# Shaping a nanobody against a DUF1436 protein

An arginine, flanked by a tyrosine and a leucine, marks one edge of our site on a DUF1436 family protein from Burkholderiaceae. It offers a positive charge between two greasy neighbours, and the binder facing it is a 116-residue nanobody.

Target sequence: MLSEPNWKSRLTAKMTEEFLCIVPQSGYRLAMAEPMATERLLTRDASAVEIGNAIQGALAESRFLSLKEASALSLTAESRYSEWVQSLMDRFAYKTRRALFKNMKSCSVARSAERLVFVPSHHDKLDSWSRSVGDGIEDVIIPGTSSPSEIGAALIVAFGRCT

Starting nanobody: QVQLVESGGGLVQPGGRLRLSCAASGFHFINFIFQWYRQSPGTERELVAAINTVDGKTDYGDSVKGRFTISRDNAKTTVYLEMNSLKPEDTATYYCSAFYQYKNYWGRGTQVTVSS

In silico complex, binder last:
Amino acid sequence: MLSEPNWKSRLTAKMTEEFLCIVPQSGYRLAMAEPMATERLLTRDASAVEIGNAIQGALAESRFLSLKEASALSLTAESRYSEWVQSLMDRFAYKTRRALFKNMKSCSVARSAERLVFVPSHHDKLDSWSRSVGDGIEDVIIPGTSSPSEIGAALIVAFGRCT
Amino acid sequence: QVQLVESGGGLVQPGGRLRLSCAASGFHFINFIFQWYRQSPGTERELVAAINTVDGKTDYGDSVKGRFTISRDNAKTTVYLEMNSLKPEDTATYYCSAFYQYKNYWGRGTQVTVSS
Repeated sequence: MLSEPNWKSRLTAKMTEEFLCIVPQSGYRLAMAEPMATERLLTRDASAVEIGNAIQGALAESRFLSLKEASALSLTAESRYSEWVQSLMDRFAYKTRRALFKNMKSCSVARSAERLVFVPSHHDKLDSWSRSVGDGIEDVIIPGTSSPSEIGAALIVAFGRCT
Repeated sequence: QVQLVESGGGLVQPGGRLRLSCAASGFHFINFIFQWYRQSPGTERELVAAINTVDGKTDYGDSVKGRFTISRDNAKTTVYLEMNSLKPEDTATYYCSAFYQYKNYWGRGTQVTVSS
């Protein structure tokens, strides 16, 4: 019998000068973009409340998957990612992948019963972001019961910590 | 660069056994989901078995459950598929796969033929 007690609903948030995109992540241990997710693509002037509502909705779509389900989903992950990239390039008139990713920031968000944890990242290059022990980047942590306004504000703070 | 090399395939009689190996290189082995798939001509790939190398948890396709066992040796960066009670229906090319980030990496495949 598979156990779910350590699963935490999660998402990634990607931000450029043009947009904020919030994508729920689903999986077993390693998570992938949820293919059935509602599109959550916000303008840069979105309010903290709008951002918080999008985060809550995305977290609600984040699924724990059995190992068999995650394996099956992995087979189409590359094509789904390529389609997502091309869609953003078309919508916001980025001519190349390099242009799309040049100044893109990435944060992840995970929810447990007690807390929401917002993890800023360091942009390596292109579509690669990382964290390491001792990198000096601090997570933003707020209560799990936080309001949408507080949740949106926390993500904004987290993006301010990205390097 | 990630590389996967399968071995151990061959011709075997019904009821026989084979052990497939998938030697992996070019990455940190521990953080992957490894899978065995099989495919016969004119069919879609079928998941045979999967293993998470971190916690060793496994899953199996319904048609092989109880007959096949997937395992790993983290020190040798190798995943195995022990196949017992083989049937003609198990005849296929068997592929090792590792999922990393958004991409699956595939070996070249190894042929298993169960001939009655």

Every structure and outcome here comes from a prediction model, and none is a laboratory measurement. Residues are numbered sequentially along each chain, without an antibody numbering scheme.

That arginine is the target's R29, and the nanobody's CDR2 loop meets it and Y28. The nanobody's framework lies along a helical stretch carrying target L67, K68, S71 and L75, while CDR3 covers target S74, A77, E78 and Y81. Each variant is made from, and compared with, the best design so far, called the parent.

## 1. What happens with D to A at position 55, T to S at position 58 and D to Q at position 59?

Result: The variant ranks lower, and the model cannot place it confidently. In the parent's CDR2, D55 forms a salt bridge with target R29 and a hydrogen bond with Y28. D59 rests on target L67 and K68, hydrogen bonding to the K68 backbone, while T58 only grazes L67. Removing both acids near positive target residues may hurt, but the three mutations cannot be judged separately.

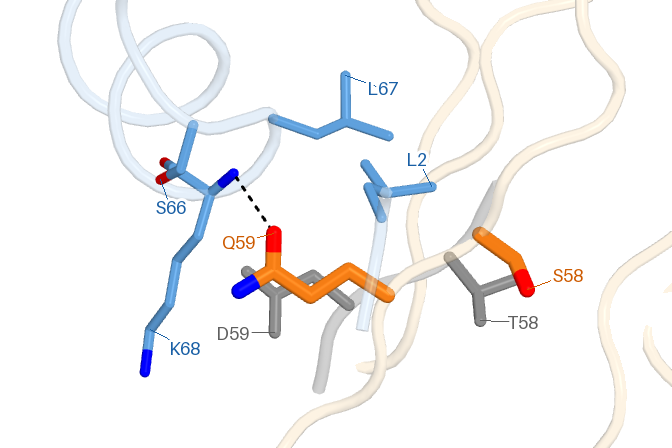
D to Q at position 59 and T to S at position 58 near target L67 and K68, with old side chains in gray, new ones in orange and target residues in blue. Dashes in these pictures mark polar contacts in a single prediction; only those that persist from model to model count as bonds in the text.

## 2. What does F to M at position 32 do?

Result: Computed binding is essentially unchanged, and the parent stays. This CDR1 phenylalanine only brushes target L30, and methionine finds no lasting contact, so there is probably little to lose.

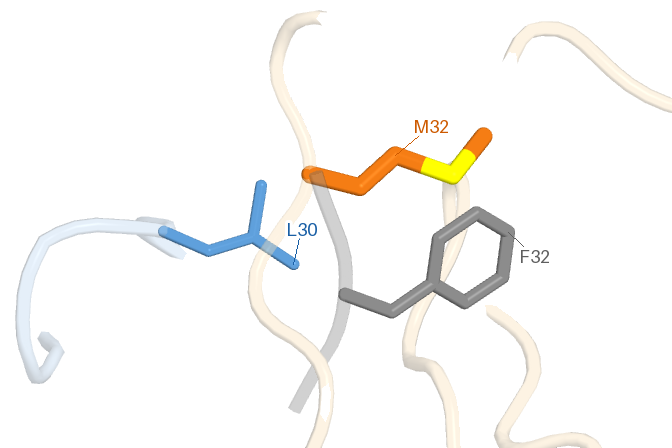
F to M at position 32, beside target L30.

## 3. How does Y to F at position 102 fare?

Result: The variant is less likely to bind, by the model. In CDR3, Y102 lies against target E78 and Y81 and shares a backbone-to-backbone hydrogen bond with E78. Phenylalanine lacks only the hydroxyl, yet no reliable pose emerges. The parent's contacts do not reveal why.

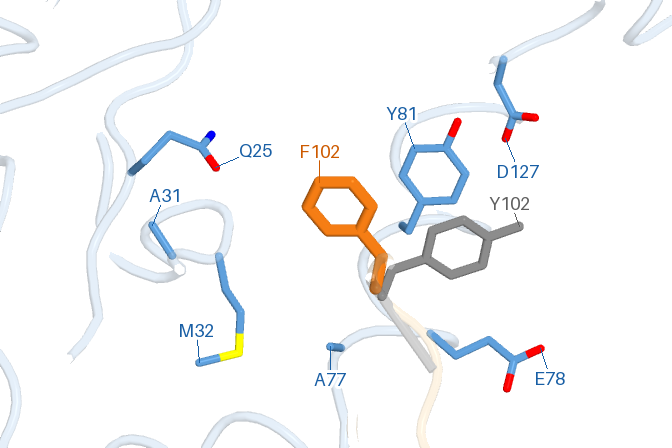
Y to F at position 102, with target A77, E78, Y81 and D127.

## 4. What about Q to K at position 101?

Result: Computed binding goes up, and this variant becomes the parent. The CDR3 glutamine has no stable contact, whereas lysine just reaches target D127 and S128. Such faint contacts do not establish a reason for the gain.

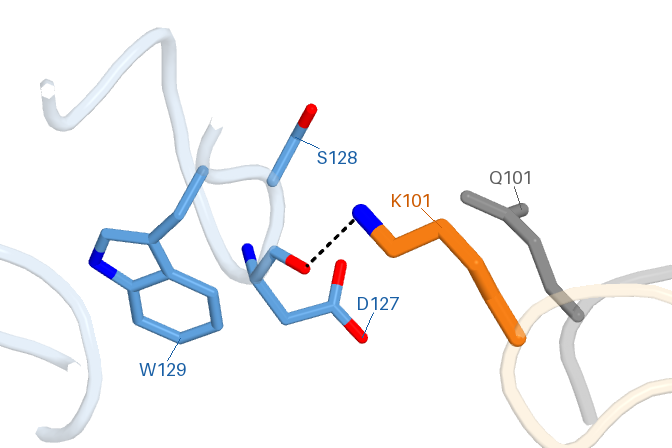
Q to K at position 101, near target D127, S128 and W129.

## 5. With K101 in place, what does Y to F at position 102 do?

Result: It ranks lower here too. Tyrosine's backbone hydrogen bond to target E78 and its packing on Y81 give way to a glancing contact with A77. Framework L47 also loses target K68 and S71. A polar group on the ring may help seat this loop, with effects across the interface.

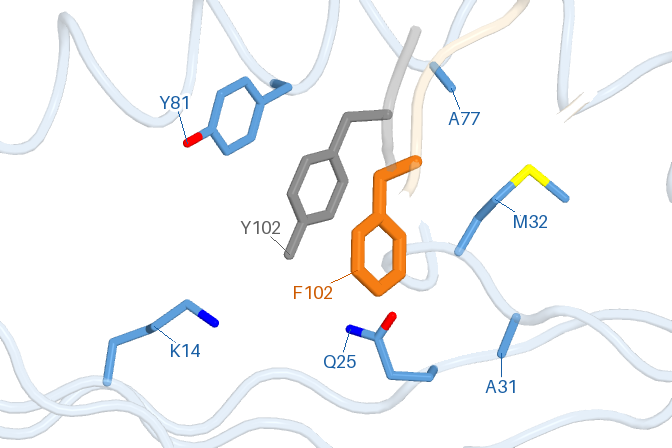
Y to F at position 102, with target M32, A77 and Y81.

## 6. What follows from N to T at position 104?

Result: The variant is expected to be a much weaker binder. N104, in CDR3, packs against target S74 and hydrogen bonds to both its side chain and its backbone. Threonine keeps only the backbone bond, and the nanobody's Q35 loses its hydrogen bond to target S71. A short, branched side chain may fit poorly against this helix.

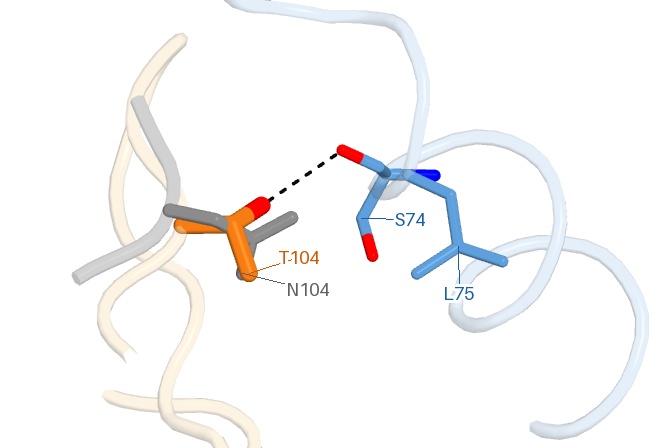
N to T at position 104, beside target S74 and L75.

## 7. How does N to Y at position 52 play out?

Result: The model finds this variant more likely to bind, and it is the new parent. The CDR2 asparagine makes only light contact with target R29 and L67. Tyrosine packs against Y28, R29, L30 and L67, although the nanobody's D55 stops packing on R29. The ring plausibly fills the space between the target's loop and helix, covering greasy surface on both.

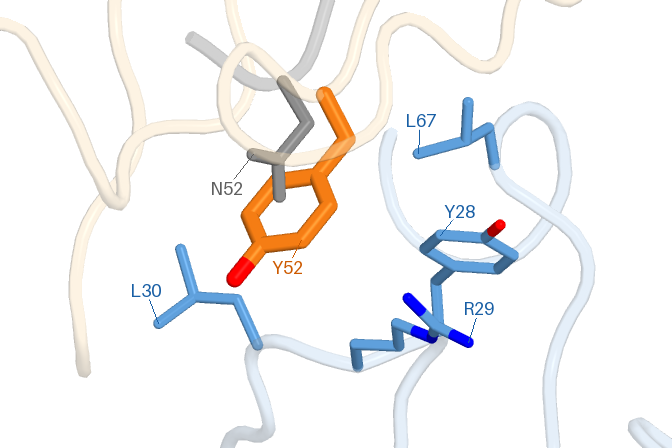
N to Y at position 52, among target Y28, R29, L30 and L67.

## 8. What comes of Y to H at position 52, D to W at position 55 and N to D at position 104?

Result: Computed binding drops sharply, with no trustworthy pose. The mutations replace the well-packed Y52, the acid that pairs with target R29, and the amide that hydrogen bonds to target S74. Any of them could be responsible.

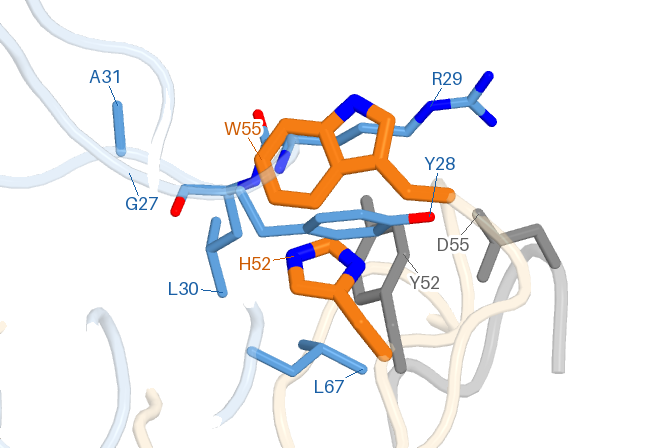
Y to H at position 52 and D to W at position 55 near target Y28, R29, L30 and L67, with the variant laid onto the parent's pose.

## 9. What does N to H at position 104 change?

Result: The variant ranks lower. Histidine keeps asparagine's hydrogen bonds to target S74 and adds packing on S74 and L75. Elsewhere, the nanobody's Y102 gains contact with target A77, while D55 stops packing on target Y28. These contacts do not explain the decline, but they show that bonding to S74 is not enough.

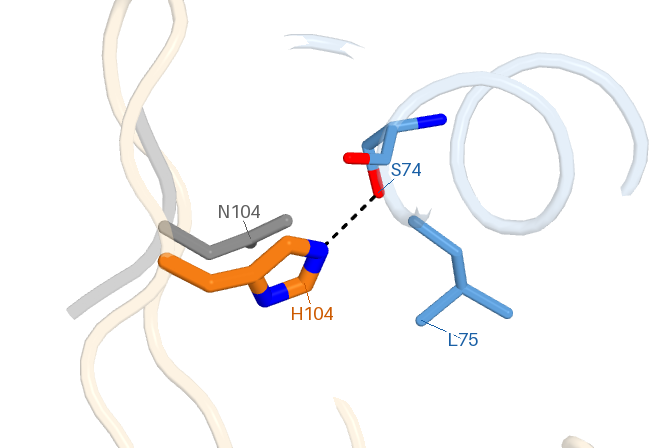
N to H at position 104, beside target S74 and L75.

## 10. And Y to W at position 52?

Result: Computed binding goes down. Of tyrosine's partners, target Y28, R29, L30 and L67, tryptophan keeps only R29. The nanobody's D55 loses its hold on target Y28, and its K57 ends up against the like-charged target R29. The double ring seems too bulky for the space that tyrosine fills.

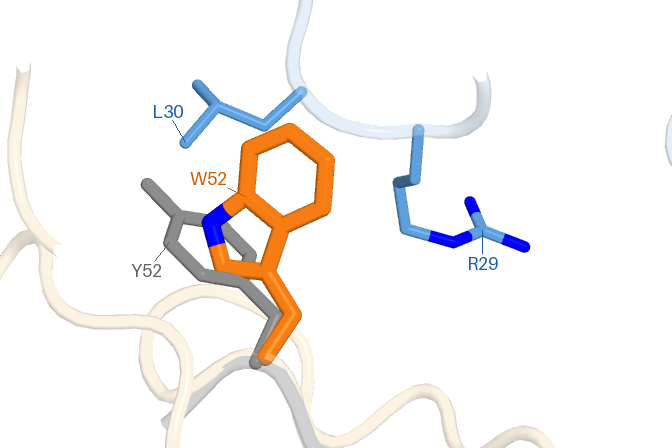
Y to W at position 52 near target R29 and L30, with the parent laid onto the variant's pose.

## 11. What is the effect of K to E at position 101?

Result: The ranking holds about level, so K101 stays. Lysine skims target L30, A31, M32 and W129 in this parent, and glutamate skims A31 and M32. Since reversing the charge matters so little, the earlier gain from lysine probably does not depend on positive charge.

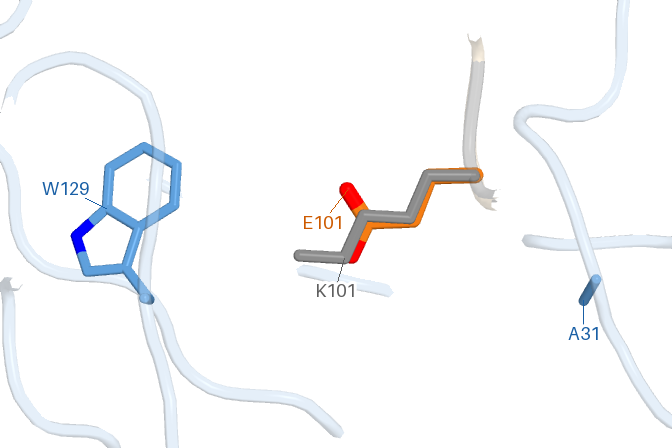
K to E at position 101, near target A31 and W129.

## 12. How does I to K at position 33 fare?

Result: A weaker binder is predicted. In CDR1, I33 packs on target L30 and L67, but lysine retains only L30. Contacts shift around it: the nanobody's D59 gains a hydrogen bond to target Y28, while its Y37 loses one to the target S71 backbone and Q35 stops packing on S71. A charged side chain likely suits the space between two leucines poorly.

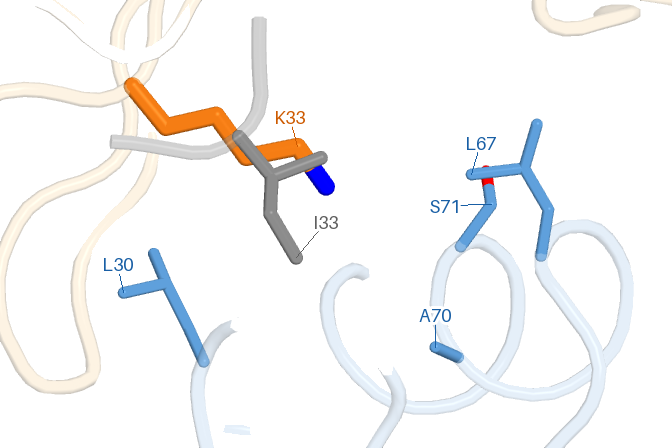
I to K at position 33, with target L30, L67 and S71.

## 13. What happens with N to E at position 104?

Result: The variant ranks far lower. Glutamate packs on target S74 and still hydrogen bonds to its side chain, but the backbone bond moves from S74 to L75. The nanobody's D55 and Y100 stop packing on target Y28 and L30, respectively. An acid may be unwelcome near target E78, though the contacts show no direct repulsion.

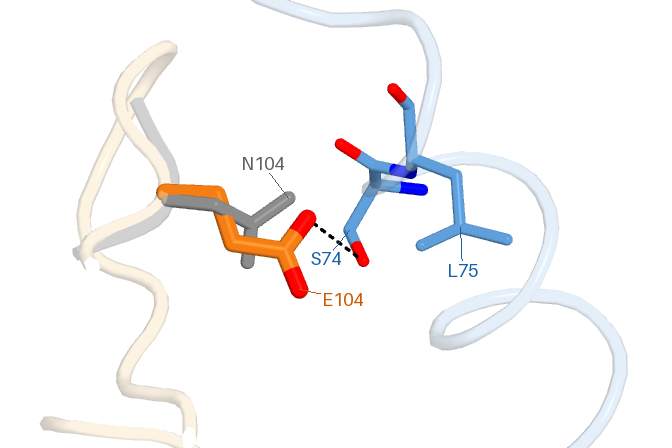
N to E at position 104, beside target S74 and L75.

## 14. What does Y to W at position 100 do?

Result: By the model, binding is about as likely as before, and the parent is kept. Either ring at this CDR3 position rests on target L30, so the larger one apparently fits without adding anything.

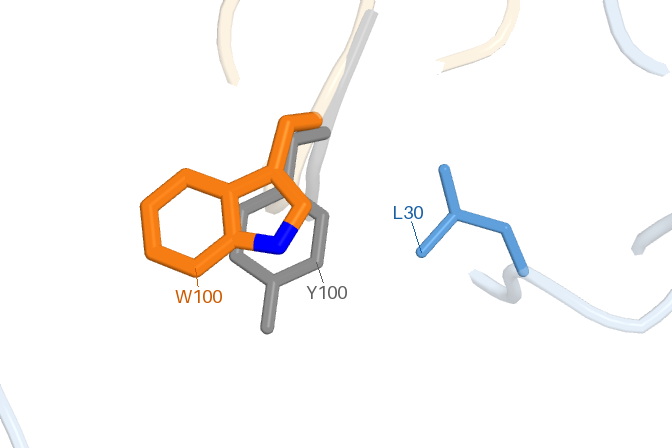
Y to W at position 100, beside target L30.

## 15. What about T to P at position 58?

Result: Computed binding hardly moves, leaving T58 in place. Threonine and proline both just graze target L67. The nanobody's Y52 loses its packing on L67, with no evident cost.

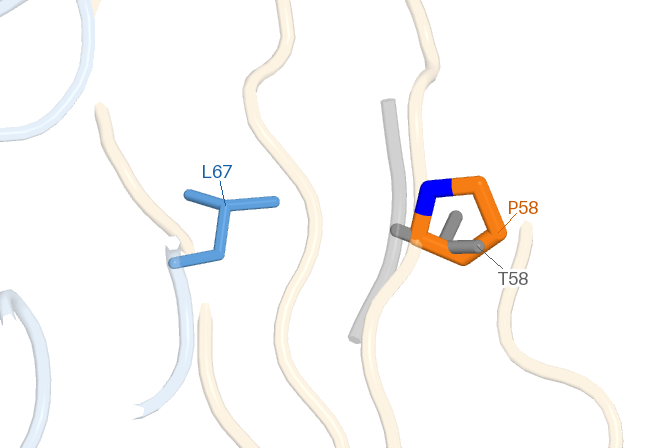
T to P at position 58, near target L67.

## 16. How does F to W at position 99 play out?

Result: The variant is expected to bind more weakly. F99, in CDR3, sits against target M32, S74 and A77, and tryptophan trades A77 for L30. The nanobody's N104 gains packing on target S74, but Y52 loses target L67 and D55 stops packing on target Y28. The extra bulk may push the nanobody out of its snug fit.

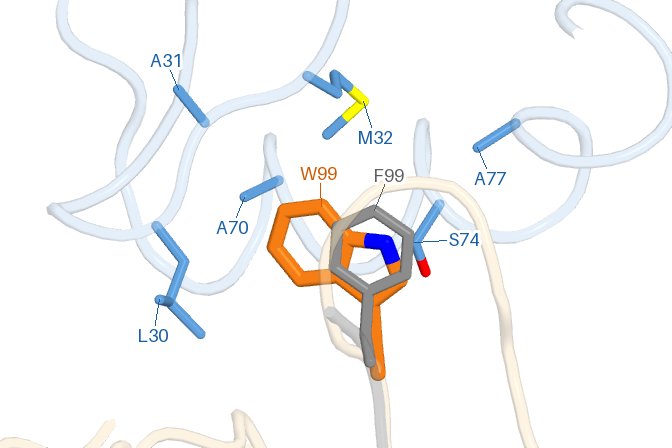
F to W at position 99, among target L30, M32, S74 and A77.

## 17. What comes of Y to H at position 102, K to D at position 103 and N to M at position 104?

Result: The variant ranks higher and becomes the parent. H102 stays against target Y81 but gives up tyrosine's contacts with E78 and a hydrogen bond to D127. D103 replaces a salt bridge to target E78 with a like-charge approach. M104 drops the hydrogen bonds to target S74, packs on S74 and E78, and bonds to E78 through its own backbone.

A flexible, uncharged methionine may lie well along the helix, but no mutation can be credited alone, and the lost polar contacts leave the gain partly unexplained.

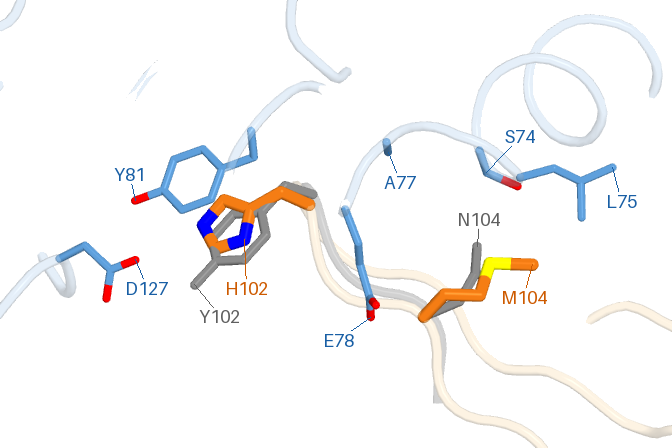
Y to H at position 102 and N to M at position 104, with target S74, E78, Y81 and D127.

## 18. What follows from I to L at position 51, D to Q at position 59 and D to Y at position 103?

Result: The model finds the variant far less likely to bind. Y103 removes the like-charge pairing, packs on target E78 and Y81, and hydrogen bonds to target R97 and D127. In CDR2, however, L51 loses isoleucine's faint touch on target L67, and Q59 keeps L67 but loses K68. The nanobody's I33 also leaves target L67, and Q35 leaves target S71. Losses along this helix may outweigh the CDR3 gains, though the mutations' roles cannot be separated.

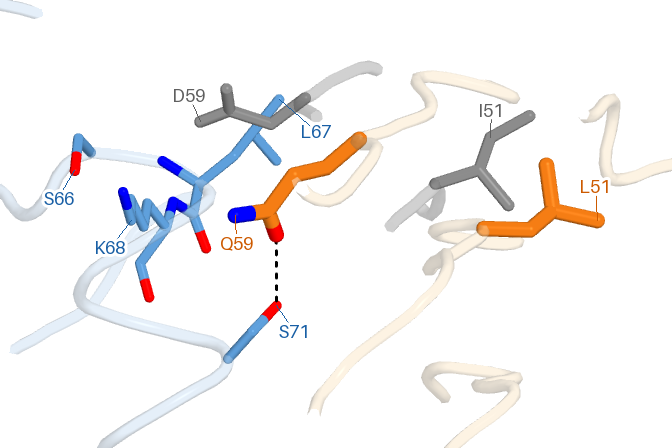
D to Q at position 59 and I to L at position 51, near target L67, K68 and S71.

## The resulting design

Variant 17 is the best overall, ranking far above the start with a confidently predicted interface. It carries N to Y at position 52, Q to K at position 101, Y to H at position 102, K to D at position 103 and N to M at position 104.

Final nanobody: QVQLVESGGGLVQPGGRLRLSCAASGFHFINFIFQWYRQSPGTERELVAAIYTVDGKTDYGDSVKGRFTISRDNAKTTVYLEMNSLKPEDTATYYCSAFYKHDMYWGRGTQVTVSS

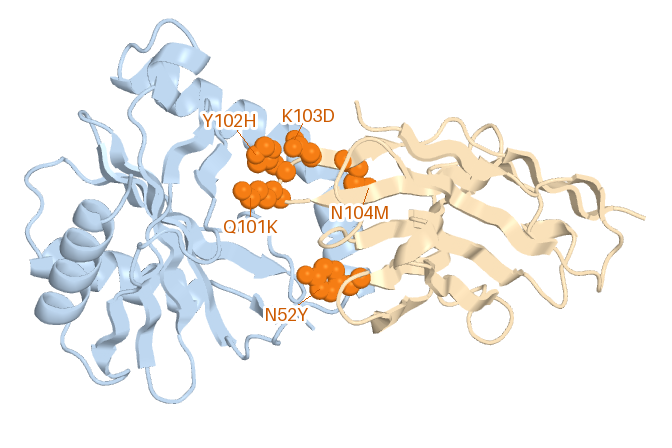
The whole final complex, with the target in pale blue, the nanobody in pale orange and side chains that differ from the start as orange spheres.

## What this target wants

Around target Y28, R29, L30 and L67, the predictions favor tyrosine at nanobody position 52 and a hydrophobic isoleucine at 33. The best design also keeps D55 paired with target R29 and D59 against target K68. Variants replacing either acid rank lower, though always with other mutations present.

Further along the target's helical surface, the modelled grip uses the nanobody's Q35 and Y37 to hydrogen bond with S71, L47 to pack on K68 and S71, Y60 and D62 to hold K68, and W106 to cover L75. None of these is mutated here.

In CDR3, the predictions favor phenylalanine at 99, against target M32, S74 and A77, and a ring with a polar group at 102, against target Y81. H102, D103 and M104 are supported only as a set. Lysine at 101 beats glutamine, but glutamate does about as well, and positions 32, 58 and 100 tolerate the swaps tried.

The predictions argue against tryptophan at 52 or 99, lysine at 33, phenylalanine at 102, and threonine, histidine or glutamate at 104. They favor side chains that fit their space while preserving the nanobody's hold on both the target's loop and its helix.